# Nanobody mutants against the VapC family toxin of Vulcanisaeta

A glycine lies in a helix of this site, between an arginine and an aspartate. With no side chain of its own, it leaves the surface open there, so a binder's side chain can come close. The target is a VapC family toxin, of a type II toxin-antitoxin system, from Vulcanisaeta, and the chain shown may be only one domain of it.

Target sequence: MRGKYLFDASALLLLLQRGDIITRTAVIKDIYILHLTIYEIGNVLWKEAHVLKRIRDPHRTAEIVQEILKQINMLADPPLAEVLRLSLSKGLTFYDASYVYAAESMGMTLVTEDKQILKSTSSAISFKEFVDAVARDNSRH

The glycine is Gly19, with Arg18 and Asp20 on either side. Around it the site mixes greasy helix residues (Leu13, Leu16, Ile64, Ile68) with charged ones (Glu48, Arg56, Asp57, Arg60). The binder is a nanobody, which meets the site mostly through its three CDR loops.

Starting nanobody sequence: QVQLQESGGGLVQPGGSLRLSCAASGTKIEDSFIGWYRQAPGKERELVASILSRLLIFYAESVEGRFTISRDNVKNTLYLQMNSLKPEDTAMYYCRDFFSGSWGQGTQVTVSS

Computed backbone of the complex, before any changes:
């Protein structure tokens, strides 16, 4: 388990559902997010609470999520100009290009549920593939 | 110290239903990250369902649509409603608090044809 993994918001939401993984310090130390990811998670919670009315206690939910996120490594923001260049050359949104650029520049595997990124980026994997990789590393240990 | 106690297991026919309970002490269930595991004979424990919030609920593929995880904050209790039970659901069922790492002692569910 030597790889480092950059999670976008789609993958992070799935990770937050896996207490058996997210509480393993040996796994979490290799997981990274962007500052953008925090805002994306915040917007998902806002939508679920305000628009869809699916969260009974949004403030408490956000507090718990924030405590978990404190355990995850944060990358510095990728440079605007380079992200924009990648976005235009690859036909990605600026947000998707931020993740792709950060992962490539830091030699990380991008974990995402975005099907377009999974098809077009050889270093990207799904959350299921990440879980399978973690399971293989921890067997017999 | 967090302590967890499961109950509600038993013998049931295929297609039947059971409701498992996990009473918690030493933590507030509403603030916990908690879930249900099961272990069939000769197999490893597997995560069946977990809950962090109403948005952040996980179900294993084998039980999705049949099982529902929930909690009662007044009784400080986690529940697993199991419907449309199948023989392959036969296992010892455990609750776990992921933050403390604590396990309950388990409750047996047997689905016999």
């Amino acid at each position: 388990m030597r790889g480092k993994y950059l999670f976008d918001a789609s993958a992070l939401l799935l990770l937050l559902q896996r207490g058996d993984i997210i509480t393993r310090t040996a796994v979490i130390k290799d997981i990274y997010i962007l500052h953008l990811t925090i805002y994306e998670i915040g917007n998902v919670l806002w939508k679920e609470a305000h628009v869809l009315k699916r969260i009974r206690d949004p403030h408490r939910t956000a507090e718990i999520v924030q405590e978990i996120l404190k355990q995850i490594n944060m990358l510095a923001d990728p440079p605007l100009a380079e992200v924009l260049r990648l976005s235009l050359s690859k036909g990605l949104t600026f947000y998707d290009a931020s993740y792709v650029y950060a992962a490539e520049s830091m030699g990380m595997t991008l974990v995402t549920e975005d099907k377009q990124i999974l098809k077009s980026t050889s270093s990207a994997i799904s959350f299921k593939e990440f879980v399978d990789a973690v399971a293989r590393d921890n067997s017999r240990h | 110290q967090v302590q967890l106690q499961e109950s509600g297991g038993g013998l049931v026919q295929p297609g039947g239903s059971l409701r498992l309970s996990c009473a918690a002490s030493g933590t507030k269930i509403e603030d916990s990250f908690i879930g249900w595991y099961r272990q069939a004979p000769g197999k490893e424990r597997e995560l069946v369902a977990s809950i962090l919030s109403r948005l952040l609920i996980f179900y294993a593929e084998s039980v999705e649509g049949r099982f529902t995880i929930s909690r009662d904050n007044v009784k400080n209790t986690l529940y697993l409603q199991m419907n449309s039970l199948k023989p392959e659901d036969t296992a010892m069922y455990y609750c776990r608090d992921f933050f403390s790492g604590s396990w309950g002692q388990g409750t047996q569910v047997t689905v016999s044809s």

Residues are numbered sequentially along each chain, not by an antibody scheme. The structures and the outcomes below all come from computation, and no experiment has yet checked any of them. Each mutant was built on the best design so far and compared with it.

## 1. F58Y

The mutation F58Y, in CDR2, is predicted to be beneficial, and the mutant became the best design so far. Phe58 had packed on the target's Gln17 and Arg18, and Tyr58 packed on the same two residues. Tyrosine keeps the aromatic ring and adds a hydroxyl, which probably suits these polar neighbors better than a purely greasy ring. Elsewhere, the binder's Leu56 lost its packing on Leu16.

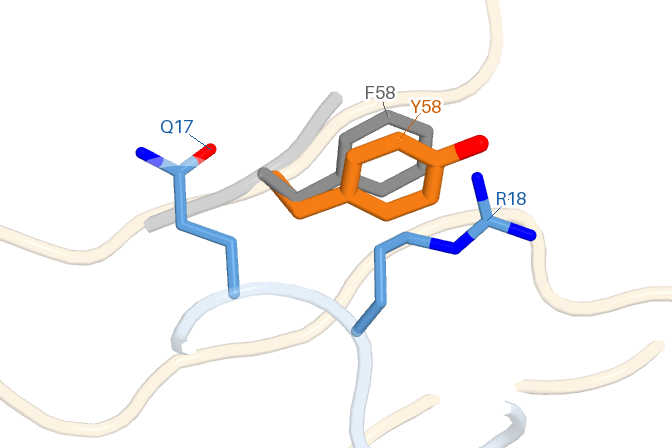
Close-up of F58Y, with the old side chain in gray, the new one in orange and the target's Gln17 and Arg18 in blue. Here and below, any dashes link polar atoms that lie close in one sampled model; the description keeps to bonds found in a majority of the models.

## 2. S50F/Y58G

This mutant paired S50F with Y58G, both in CDR2. It is predicted to bind far worse, and the best design so far stayed as it was. The side chain of Ser50 had made a hydrogen bond to the backbone of the target's Gln17, while Tyr58 packed on Gln17 and Arg18. The model gave no reliable placement for the mutant. Phenylalanine cannot make the serine's hydrogen bond and glycine has no side chain to pack, so either loss may have contributed; the two were not separated.

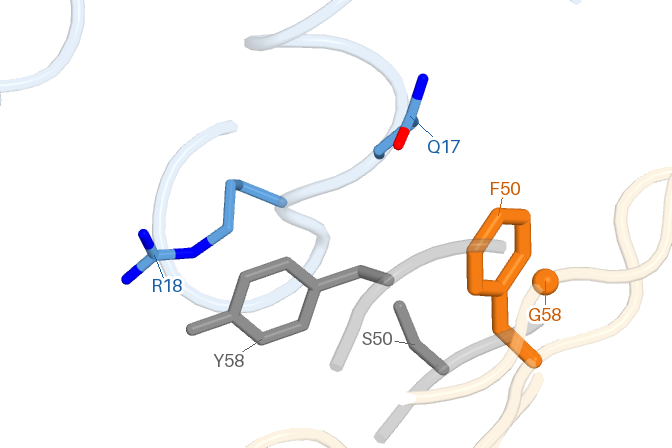
Close-up of S50F and Y58G, with the target's Gln17 and Arg18.

## 3. S50I/L55V

Here S50I was combined with L55V, again in CDR2. The calculation strongly disfavored the pair, which was not carried forward. Ser50 had held its hydrogen bond to the backbone of Gln17, and Leu55 had packed on the target's Glu48. With no trustworthy pose, the new contacts are unknown. Isoleucine, like phenylalanine before it, has no group to replace the serine's hydrogen bond, which is a plausible reason for the loss, though L55V may share the blame.

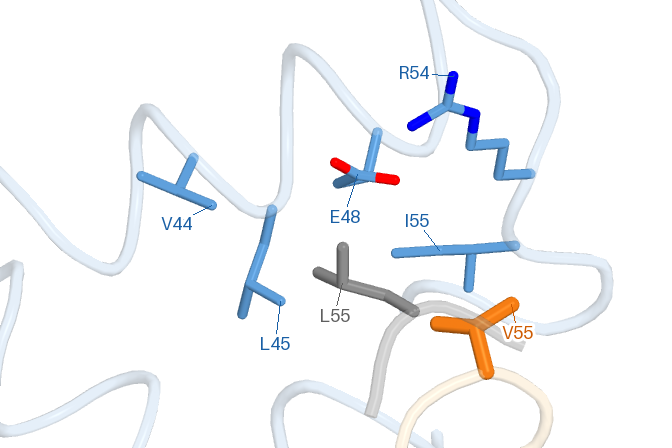
Close-up of L55V, with the target's Val44, Leu45, Glu48, Arg54 and Ile55.

## 4. L55F/L56I/F98Q

Three mutations came together: L55F and L56I in CDR2, and F98Q in CDR3. The mutant is predicted to be much worse, so the earlier design was kept. Before the change, Leu55 packed on Glu48, Leu56 on Gln17, and Phe98 on Gly19 and Asp20. No dependable pose was found to show what replaced these contacts. Losing the aromatic ring at 98, beside the bare glycine, may have hurt, but nothing here isolates it from the other two mutations.

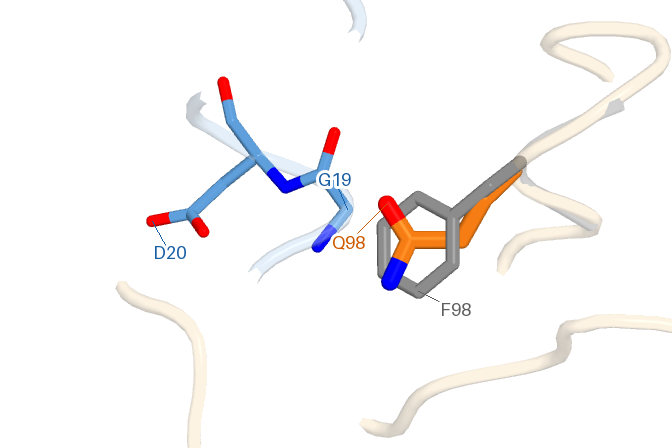
Close-up of F98Q, laid onto the earlier design's pose, with the target's Gly19 and Asp20.

## 5. L55D/Y58V

L55D and Y58V were tried together in CDR2. Together they are expected to hurt badly, and the best design so far did not change. Leu55 had sat against the target's Glu48, and Tyr58 against Gln17 and Arg18. The mutant's own pose was too uncertain to read. An aspartate at 55 would bring a negative charge toward the negative Glu48, a likely penalty, while valine at 58 gives up the aromatic ring; the share of each is unknown.

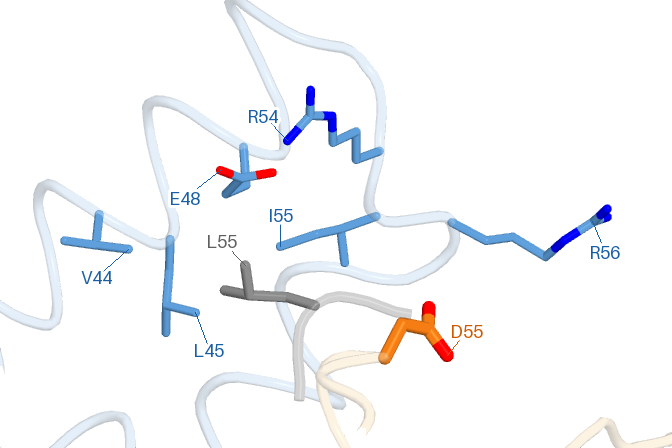
Close-up of L55D, laid onto the earlier design's pose, with the target's Val44, Leu45, Glu48, Arg54, Ile55 and Arg56.

## 6. R54Y

The single mutation R54Y, in CDR2, is favored by the calculation, and its mutant became the best design so far. The binder's Arg54 had lain close to the target's Arg56, two positive charges near each other. The new Tyr54 made only slight contact with the target's own Arg54, so the gain probably owes more to removing the repulsion than to new packing. The neighboring Ser53 also came to pack on the target's Thr61.

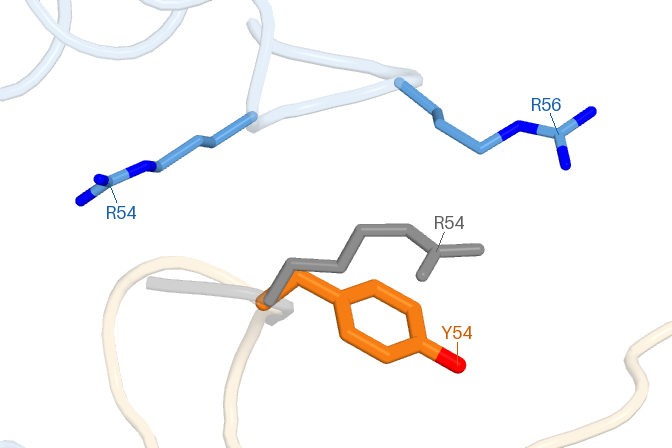
Close-up of R54Y, with the target's Arg54 and Arg56.

## 7. F33L/F98P/F99G

This mutant changed three phenylalanines: F33L in CDR1, and F98P and F99G in CDR3. It is predicted to bind far worse and was dropped. Phe33 had packed on the target's Gln17, Arg18 and Gly19, Phe98 on Gly19 and Asp20, and Phe99 on Ile68. The modelled complex was too unsure to show any new contacts. Three aromatic rings vanished at once, which could well explain a large loss, but not which ring mattered most.

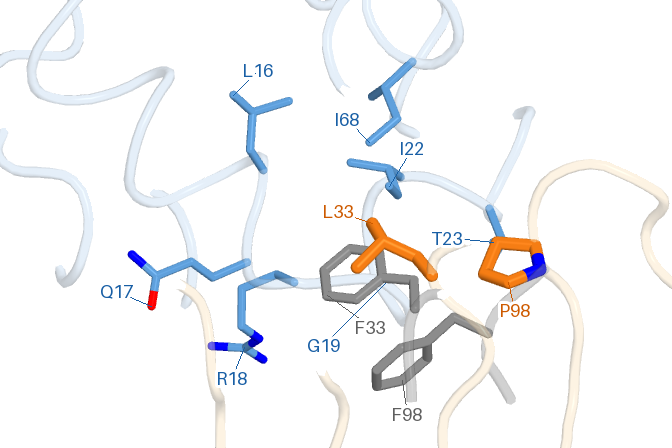
Close-up of F33L and F98P, with the target's Leu16, Gln17, Arg18, Gly19, Ile22, Thr23 and Ile68.

## 8. F33D/Y58R/F98H

F33D in CDR1, Y58R in CDR2 and F98H in CDR3 were made together. The combination is predicted to be strongly deleterious, leaving the best design so far in place. All three original side chains had packed around the stretch from Gln17 to Asp20, with Phe33 and Tyr58 both touching Arg18. No firm pose emerged for the mutant. Arginine at 58 would set a positive charge near the target's Arg18, one probable cost among three changes that cannot be told apart.

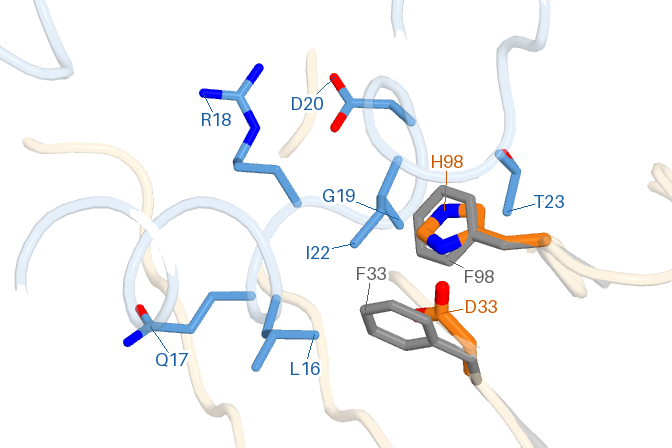
Close-up of F33D and F98H, laid onto the earlier design's pose, with the target's Leu16, Gln17, Arg18, Gly19, Asp20, Ile22 and Thr23.

## 9. K28D/L56F

K28D in CDR1 was paired with L56F in CDR2. The mutant is predicted to bind better, and both mutations were carried forward. Residue 28 had no steady contact with the target either before or after. Leu56 had packed on Leu16 and Gln17; Phe56 kept both and added Leu13 and Val65. A larger greasy side chain filling a greasy patch is the likelier source of the gain, although K28D was never tested alone. There was a price nearby: Leu52 lost its packing on Ile64 and Ile68, and Ser53 its packing on Thr61, while Asp31 gained packing on Ile64.

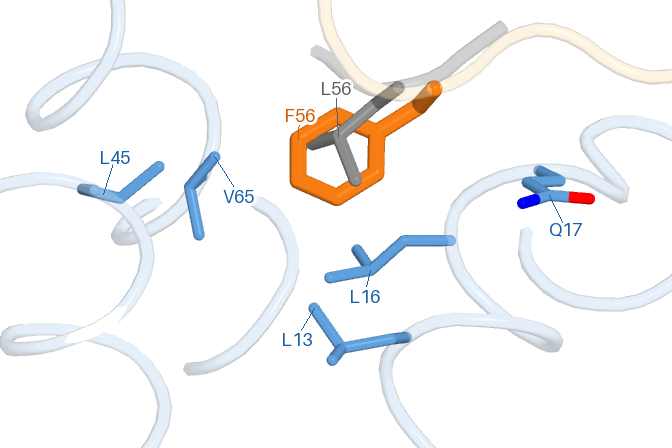
Close-up of L56F, with the target's Leu13, Leu16, Gln17, Leu45 and Val65.

## 10. F99V

F99V, alone in CDR3, is predicted to be deleterious, and the best design so far was retained. Phe99 had packed on the target's Ile68; the smaller Val99 packed on Ile64 instead. The change was felt in CDR1 too, where Asp31 lost its salt bridge with Arg60 and came close to Asp57, a like charge. New packing of Glu30 on Arg56 and of Phe33 on Ile22 did not make up for this. The smaller side chain probably holds this region less well.

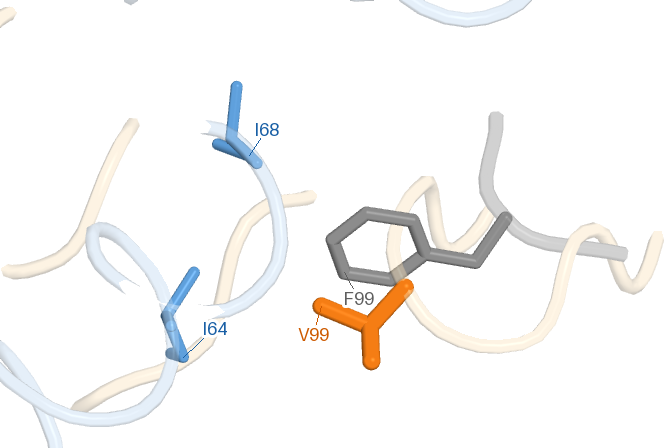
Close-up of F99V, with the target's Ile64 and Ile68.

## 11. F56N/Y58L

Two CDR2 mutations, F56N and Y58L, made up this mutant. It is expected to be much worse, so neither was kept. Phe56 had packed on Leu13, Leu16, Gln17 and Val65, and Tyr58 on Gln17 and Arg18. The prediction did not settle on a pose for the mutant. A small, polar asparagine is a poor match for the greasy residues that Phe56 had covered, which may account for much of the loss, but Y58L also removed an aromatic ring.

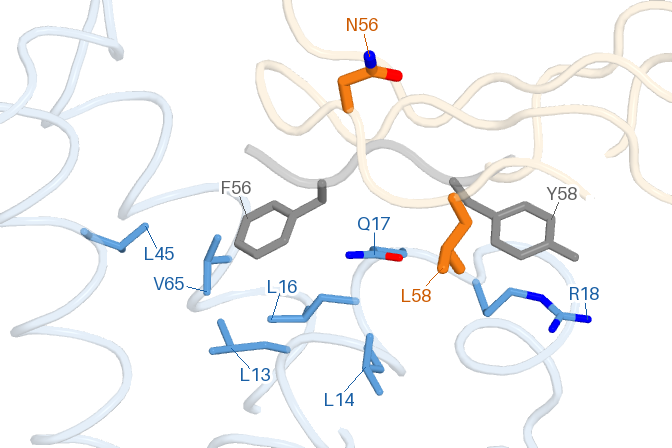
Close-up of F56N and Y58L, laid onto the earlier design's pose, with the target's Leu13, Leu14, Leu16, Gln17, Arg18, Leu45 and Val65.

## 12. D31Y/L55I

D31Y in CDR1 came with L55I in CDR2. The pair is predicted to be helpful and became the best design so far. Asp31 had packed on the target's Arg60 and Ile64 and formed a salt bridge with Arg60. Tyr31 gave up that salt bridge but kept the packing, added Asp57 to it, and hydrogen-bonded to Arg56 and Asp57. Ile55 still packed on Glu48 and also reached the target's Arg54 and Ile55. Tyrosine's mix of ring and hydroxyl seems to suit this mixed patch, though the gain cannot be divided between the two mutations.

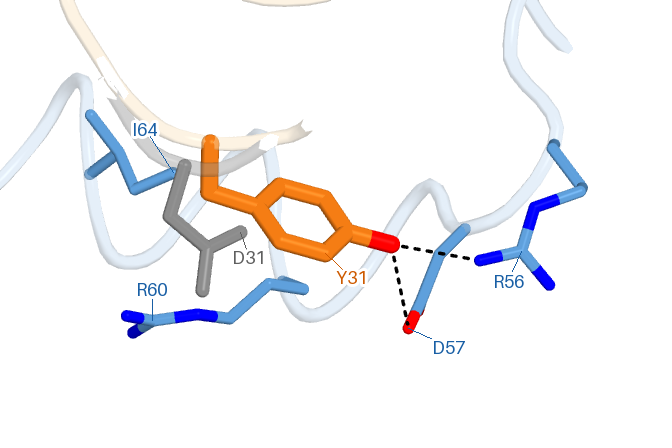
Close-up of D31Y, with the target's Arg56, Asp57, Arg60 and Ile64.

## 13. Y31F/L52Y

Y31F in CDR1 was joined with L52Y in CDR2. The mutant is predicted to bind far worse, and the previous design stood. Phe31 kept the packing on Asp57, Arg60 and Ile64 but, lacking the hydroxyl, lost the hydrogen bonds to Arg56 and Asp57. Leu52 had made only light contact, whereas Tyr52 packed on Ile64 and Ile68. Ser53 also lost a hydrogen bond to Thr61. The lost hydrogen bonds fit the direction of the result, but the contacts do not fully explain its size.

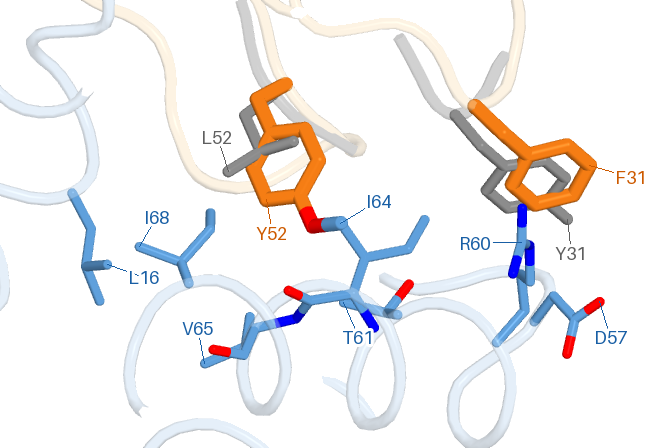
Close-up of Y31F and L52Y, with the target's Leu16, Asp57, Arg60, Thr61, Ile64, Val65 and Ile68.

## 14. I57Q/F98S

I57Q in CDR2 was tried with F98S in CDR3. The calculation disfavored this mutant by a wide margin, and it was not carried forward. Residue 57 made only marginal contact with Gln17 before and after. Phe98 had packed on Gly19 and Asp20; Ser98 still packed on Gly19 and hydrogen-bonded to its backbone, but no longer packed on Asp20. Tyr31 also lost its hydrogen bond to Asp57. Serine is far smaller than phenylalanine, so lost packing is a reasonable explanation, even with small gains by Phe33 on Ile22 and Tyr37 on Asp20.

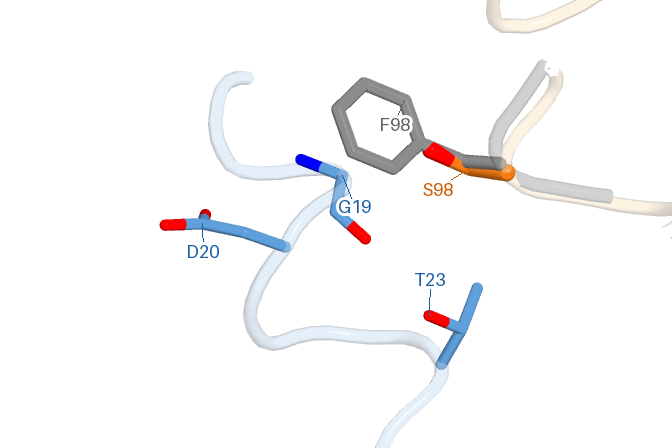
Close-up of F98S, with the target's Gly19, Asp20 and Thr23.

## 15. Y31H/L52F/S53L

Y31H in CDR1 was combined with L52F and S53L in CDR2. The mutant is predicted to be beneficial and replaced the best design so far. His31 kept the hydrogen bond to Asp57 and the packing on Arg60 and Ile64, but lost the bond to Arg56. Phe52 packed on Ile64 and Ile68, and Leu53 exchanged a hydrogen bond to Thr61 for packing on Thr61 and Ile64. Phe33 gained Leu16 and Ile22, and Tyr54 hydrogen-bonded to the backbone of Asp57. Some packing by Phe56 and Phe99 was lost. More greasy surface against the isoleucines probably helped, but no single mutation can claim the gain.

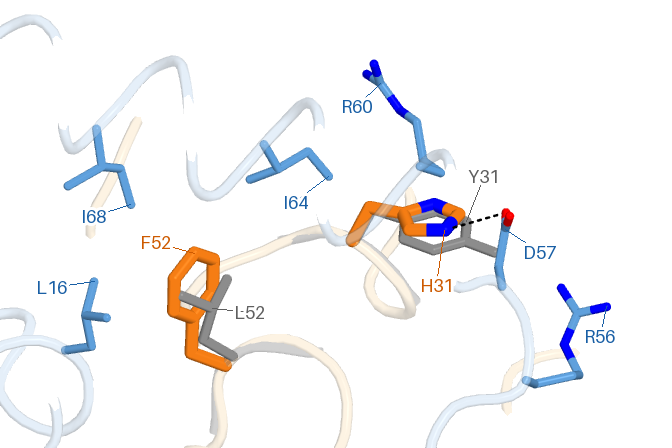
Close-up of Y31H and L52F, with the target's Leu16, Arg56, Asp57, Arg60, Ile64 and Ile68.

## The final design

The last mutant is the best overall, and it is predicted to bind far better than the starting nanobody. It carries K28D, D31H, L52F, S53L, R54Y, L55I, L56F and F58Y.

Final nanobody sequence: QVQLQESGGGLVQPGGSLRLSCAASGTDIEHSFIGWYRQAPGKERELVASIFLYIFIYYAESVEGRFTISRDNVKNTLYLQMNSLKPEDTAMYYCRDFFSGSWGQGTQVTVSS

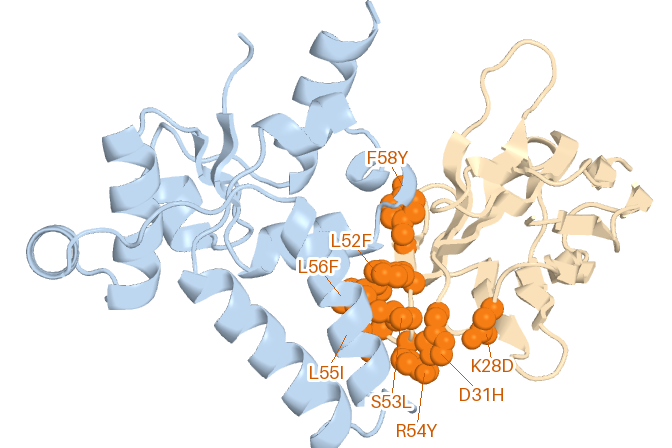
The whole final complex, with the target in pale blue, the binder in pale orange and the side chains that differ from the start as orange spheres.

## What this target wants from a binder

Around Gln17, Arg18 and Gly19, the predictions favor aromatic side chains at binder positions 33, 58 and 98. Tyrosine at 58 is the best supported, since it beat phenylalanine on its own. Every replacement tried at 33 and 98 fell in a much worse mutant, but always with other mutations. Ser50, with its hydrogen bond to the backbone of Gln17, is best left alone on the same kind of evidence.

Over the greasy helix residues, the predictions favor large greasy side chains: phenylalanine at 56 against Leu13 and Leu16, at 52 against Ile64 and Ile68, and at 99 against Ile68. Only position 99 was tested singly, where valine was worse. Leucine at 53 belongs to the same trend, within a combined gain.

Near Arg56, Asp57 and Arg60, position 31 seems to want a side chain that can both pack and hydrogen-bond, as tyrosine and histidine did; phenylalanine appeared only in a losing pair. At 54, tyrosine is favored over arginine, whose positive charge sat near Arg56. At 55, beside Glu48, isoleucine was part of a gain, while aspartate was part of a large loss.

The things to avoid, as far as these predictions go, are like charges facing Glu48, Arg18 or Arg56, and small or polar replacements for the aromatic residues at the center of the site.